Researcher: The target is an MmcQ/YjbR family DNA-binding protein from Bacteroidota.

Target sequence: MVDVHTFKTLALALPDTEELPHFDRASFRWKKKIFATLRESDSLGMVQLSLTDQDVFCAFDSGQAFYPVPNAWGKGGSTFVNLSLVREDMLADALNCAYQNLISKHTAKGKKK

Starting minibinder sequence: NLPYEEISEEELKEIEIFFREEAKKAKNYEEAAEIAKFLARKYSNLEVHKHVRRLLKEWEAAQ

Modeller: All structures and binding effects here are computed predictions, which only experiments could confirm.

Researcher: What does Y29F, in the binder's second helix, do?

Modeller: It is predicted to be strongly deleterious. Binder Y29 rests against target T52 and D55 and forms a hydrogen bond with D55. Phenylalanine keeps the ring but lacks the hydroxyl, and the variant cannot be placed reliably on the target. That suggests the hydrogen bond helps anchor the binder, so Y29 stays.

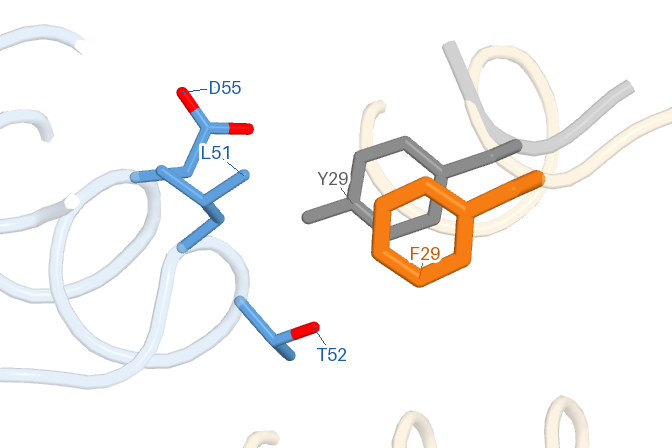
Y29F with target L51, T52 and D55, showing the old side chain in gray, the new one in orange and the target's residues in blue. Each close-up shows one of several predicted models, with close polar atoms joined by dashes; a bond that most other predictions lack is treated as absent in the text.

Researcher: How about V52L, in the third helix?

Modeller: It ranks better and becomes the working design. Both valine and leucine only graze target V56, and elsewhere binder S44 loses its packing against target F60, so the contacts do not explain the gain. Leucine generally suits a helix better than the beta-branched valine, which may steady this part of the binder.

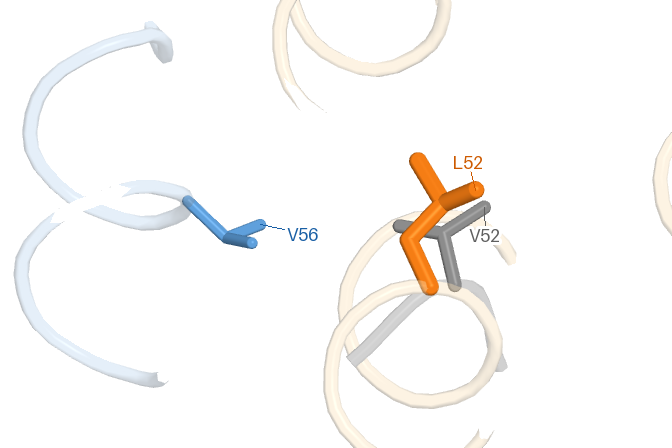
The binder's V52L mutation beside target V56.

Researcher: With L52 in place, what happens with L56M, a turn further along?

Modeller: Predicted affinity falls, and L56 is retained. Either side chain lies against target T52, so the partner is unchanged. Methionine is also hydrophobic, but it is unbranched and more flexible, and it may fit that surface less snugly.

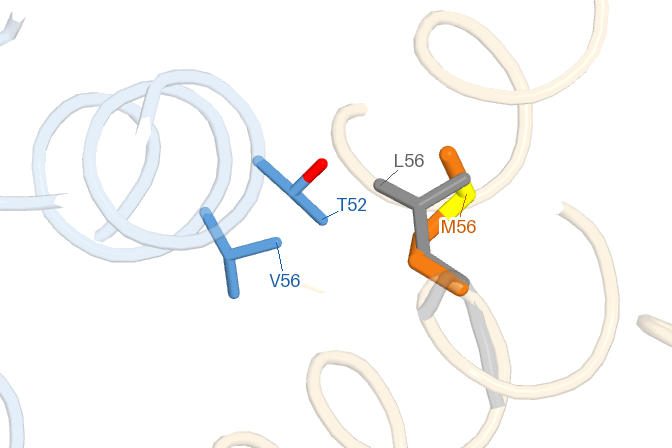
L56M with target T52 and V56.

Researcher: And K37R, in the second helix?

Modeller: That variant ranks far worse and is dropped. Binder K37 lies along target D55 and A59 and forms a salt bridge with D55. Arginine preserves the bridge and the A59 contact but no longer packs against D55. Positive charge alone seems insufficient, and the broad guanidinium group may fit less well than lysine's slender tip.

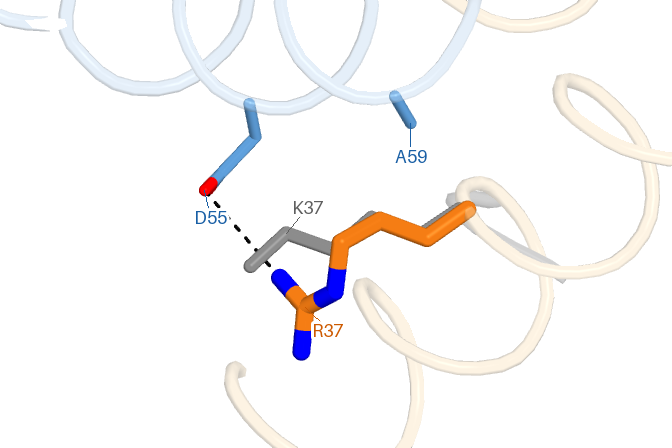
K37R with target D55 and A59.

Researcher: What is the prediction for H49N, in the third helix?

Modeller: Predicted affinity rises, so N49 joins L52 in the working design. Just before this mutation, H49 simply leans on target F60. The smaller asparagine hydrogen-bonds to the backbone of target V56 and nestles against V56 and M90, contacts that histidine also makes in the starting design.

Elsewhere, binder A40 now meets target A59 and binder S44 hydrogen-bonds to the backbone of target F60, while binder R53 loses its salt bridge to target D53. A compact amide may let the binder settle more closely against this target helix.

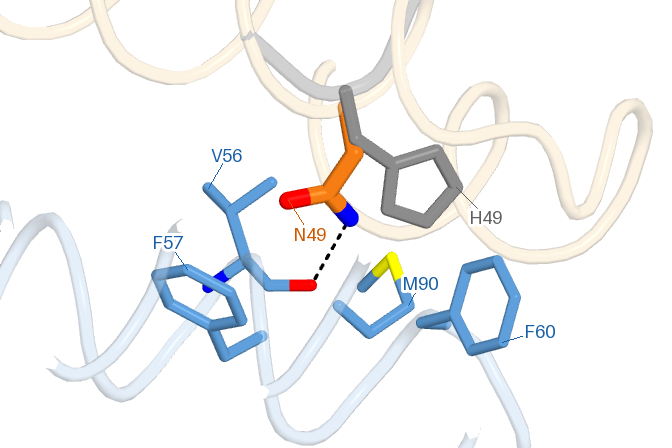
H49N among target V56, F57, F60 and M90.

Researcher: What about I17R, in the first helix?

Modeller: It is predicted to be neutral. Neither residue makes a lasting contact with the target, which probably explains why exchanging a hydrophobic side chain for a charged one matters so little. The working design keeps I17.

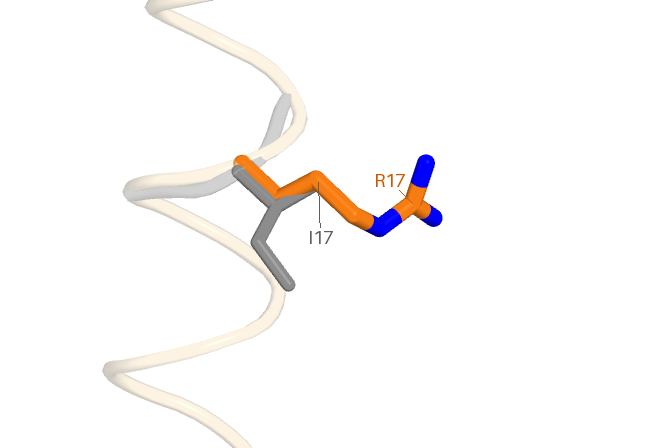
I17R, with no target residue near enough to be drawn.

Researcher: How does S44Q fare, in the loop between the second and third helices?

Modeller: This mutation is predicted to be beneficial and is carried forward. Serine's hydrogen bond to the backbone of target F60 is lost, but glutamine lies against F60, and its own backbone hydrogen-bonds to target R87. The longer side chain plausibly covers some of that aromatic residue while positioning the loop toward R87.

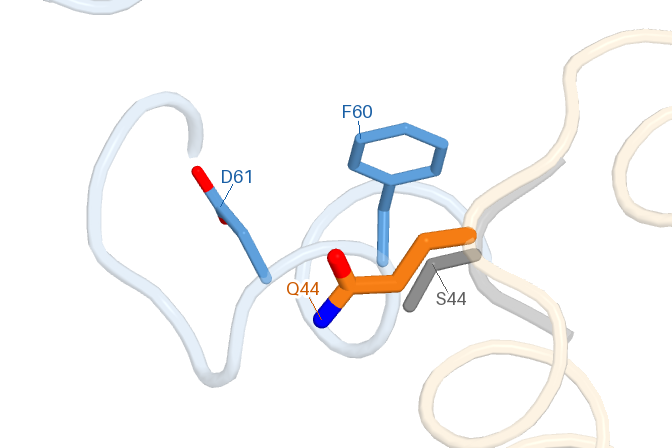
S44Q with target F60 and D61.

Researcher: And Q44G at that same position?

Modeller: It ranks worse, so Q44 remains. Glycine only brushes target F60 and R87, without glutamine's packing or backbone hydrogen bond. Glycine could in principle make the same backbone bond, so the side chain may be what holds the loop in place for it.

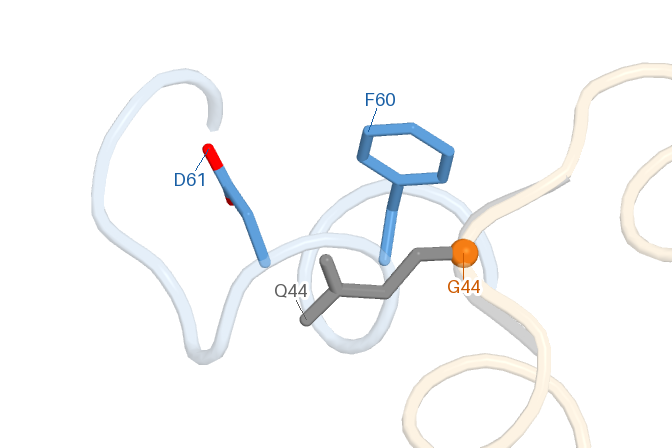
Q44G with target F60 and D61.

Researcher: What comes of K50F, in the third helix?

Modeller: Predicted affinity falls sharply, and the variant is set aside. Binder K50 sits against target D93 and forms a salt bridge with it, whereas phenylalanine finds no stable partner. Binder N49 also loses touch with target M90, although binder R53 regains its bridge to target D53. The likely problem is that an uncharged ring cannot replace lysine beside a carboxylate.

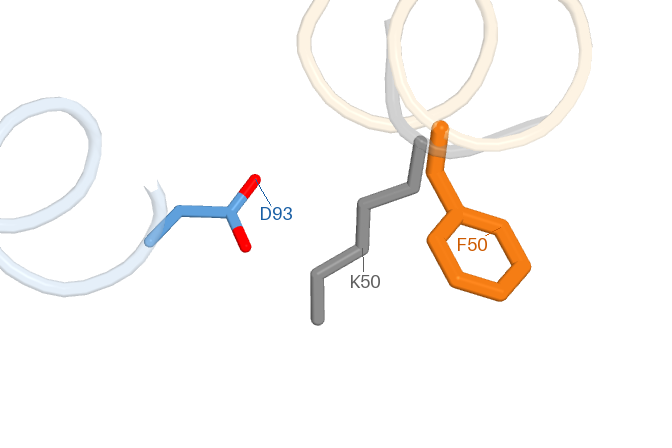
K50F beside target D93.

Researcher: How does R53I, on the same helix, compare?

Modeller: It ranks far worse than the working design. Binder R53 stretches across target D53, V56 and F57 and forms a salt bridge with target D93. With isoleucine, no dependable bound arrangement emerges. Arginine seems to supply both reach across a hydrophobic patch and charge for its acidic edge, which a short branched side chain cannot do. R53 stays.

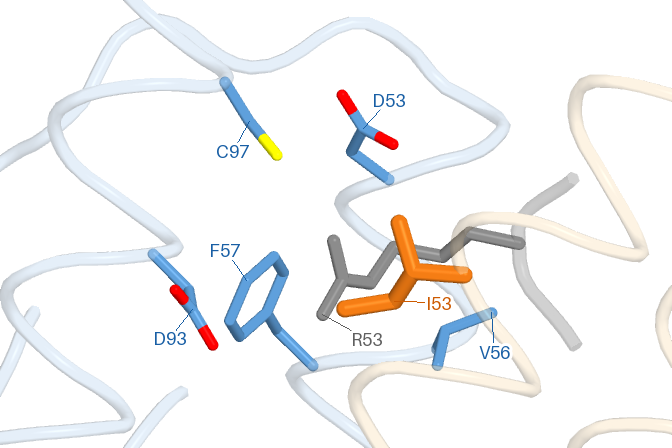
R53I with target D53, V56, F57, D93 and C97.

Researcher: Back at binder position 56, what does L56N do?

Modeller: The prediction is strongly deleterious, so leucine is kept. Asparagine still touches target T52, but contacts shift elsewhere. Binder Q44, N49 and K57 lose their packing against target F60, M90 and T52, respectively. Meanwhile, binder Y4 gains packing against target R87, binder Y29 against target T52, and binder R53 bridges to target D53.

Taken with methionine's result, this suggests that leucine's shape and nonpolar character both help seat the binder.

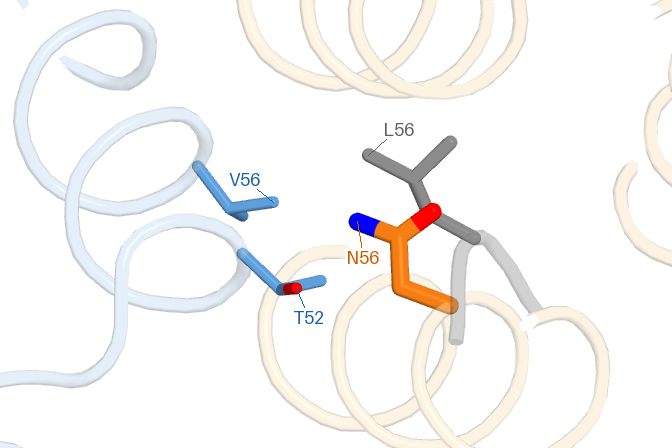
L56N with target T52 and V56.

Researcher: What about Y4G, in the loop near the binder's N terminus?

Modeller: The ranking is essentially unchanged, and the mutation is not adopted. Y4 makes only glancing contact with target R87, and glycine has no consistent contact at all. Despite its size, this ring appears to contribute little to the interface.

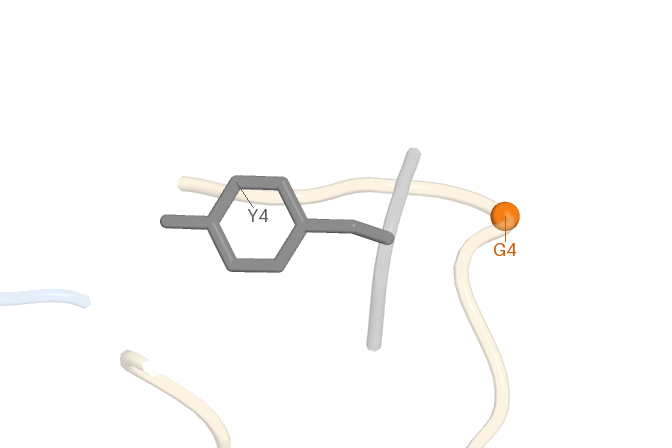
Y4G, with the old binder laid onto the new pose and no target residue near enough to be drawn.

Researcher: And R53A, in the third helix?

Modeller: It is predicted to be highly deleterious, leaving R53 in place. Alanine removes most of the side chain that spans target D53, V56 and F57, along with the charge that pairs with target D93, and the binder's placement becomes uncertain. Alanine favors helices, so the missing arginine interactions are a likelier cause than a weakened helix, consistent with the isoleucine result.

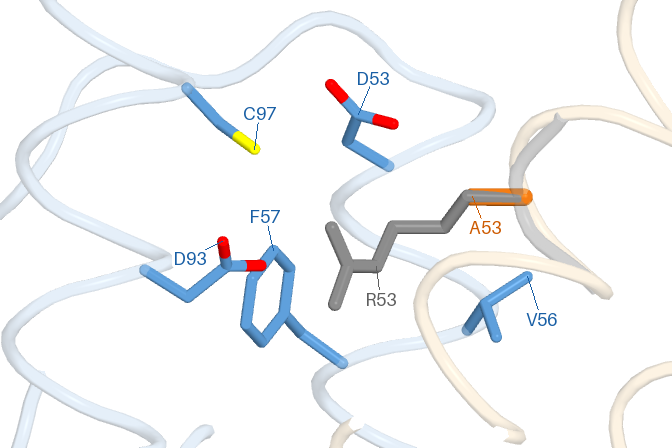
R53A laid onto the earlier design's pose, with target D53, V56, F57, D93 and C97.

Researcher: What happens with K37H, in the second helix?

Modeller: Predicted affinity falls steeply, so lysine is retained. Histidine still rests against target D55 and A59 but loses the salt bridge to D55, and a restored bridge from binder R53 to target D53 does not compensate. Histidine is shorter and mostly uncharged at neutral pH. Since arginine keeps the bridge and histidine keeps the packing, this site appears to need both together.

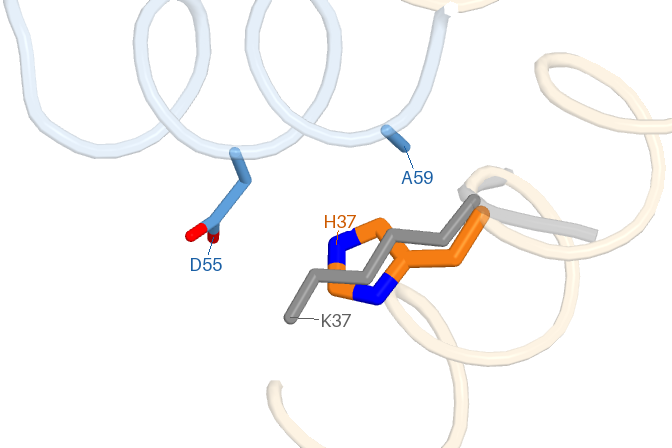
K37H with target D55 and A59.

Researcher: How does Q44Y do, in the loop before the third helix?

Modeller: It ranks worse, and the working design keeps Q44. Tyrosine maintains contact with target F60 and adds target D61, while binder Y4 settles against target R87. However, the backbone hydrogen bond from position 44 to R87 disappears. Serine and glycine also lack that bond, so glutamine's advantage may lie in combining it with packing against F60.

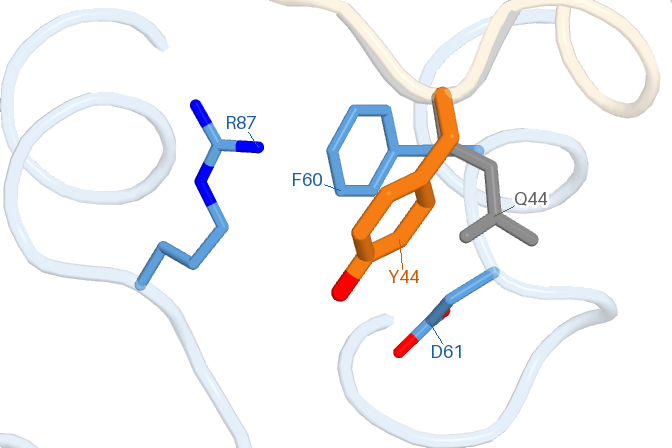
Q44Y with target F60, D61 and R87.

Researcher: And E5L, in the N-terminal loop?

Modeller: That is predicted to be neutral, so E5 stays. The glutamate forms a salt bridge with target R87 but also sits near the negative charge of target D89. Leucine has no persistent contact with the target. Losing an attraction and a repulsion together may roughly cancel, or this loop may simply matter little.

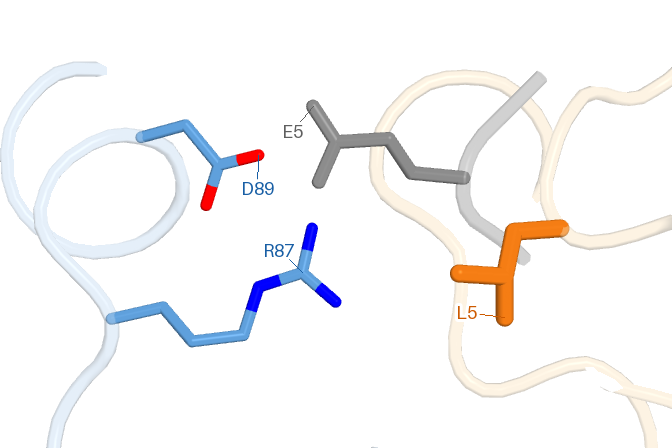
E5L with target R87 and D89.

Researcher: Which design is best overall?

Modeller: The one carrying V52L, H49N and S44Q. It ranks far better than the starting design, and its interface is predicted with confidence.

Final sequence: NLPYEEISEEELKEIEIFFREEAKKAKNYEEAAEIAKFLARKYQNLEVNKHLRRLLKEWEAAQ

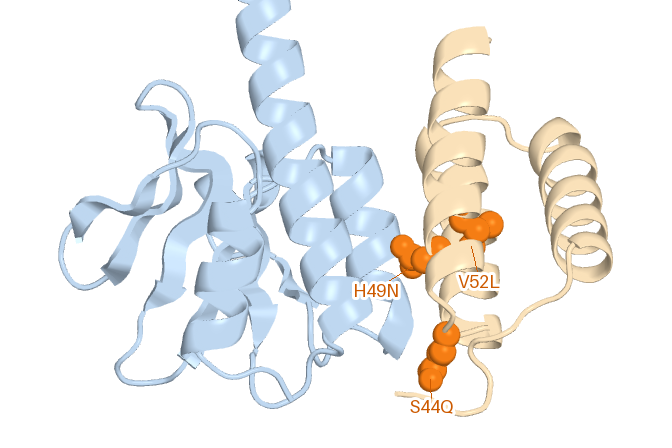
The whole final complex, with the target in pale blue, the binder in pale orange and the side chains changed by V52L, H49N and S44Q as orange spheres.

Researcher: So what does this target want from a binder?

Modeller: The predictions favor a binder that covers the hydrophobic patch around target V56, F57, F60 and M90 while pairing with the neighboring aspartates. On the binder's second helix, that means Y29 for its hydroxyl and K37 for its charge and fit, both directed at target D55. On the third, it means long, positive K50 and R53 facing target D93, with R53 also lying across the patch, and a leucine at 56 against target T52.

They also favor a small amide at binder position 49 to reach the backbone of target V56, glutamine at 44 to engage target F60 and R87, and leucine over valine at 52, possibly for the helix's sake. Binder A40, R41, L46, K57 and E60 touch the target too, but no variant tests their importance. Binder positions 4, 5 and 17 tolerate the substitutions tried.

The changes to avoid, according to these predictions, are removing the hydroxyl at binder position 29, putting nonpolar residues at 50 or 53, and using glycine or tyrosine at 44. Histidine at 37 and asparagine at 56 are also disfavored. Even conservative swaps need care, since K37R and L56M keep the same target partners and still lower predicted affinity.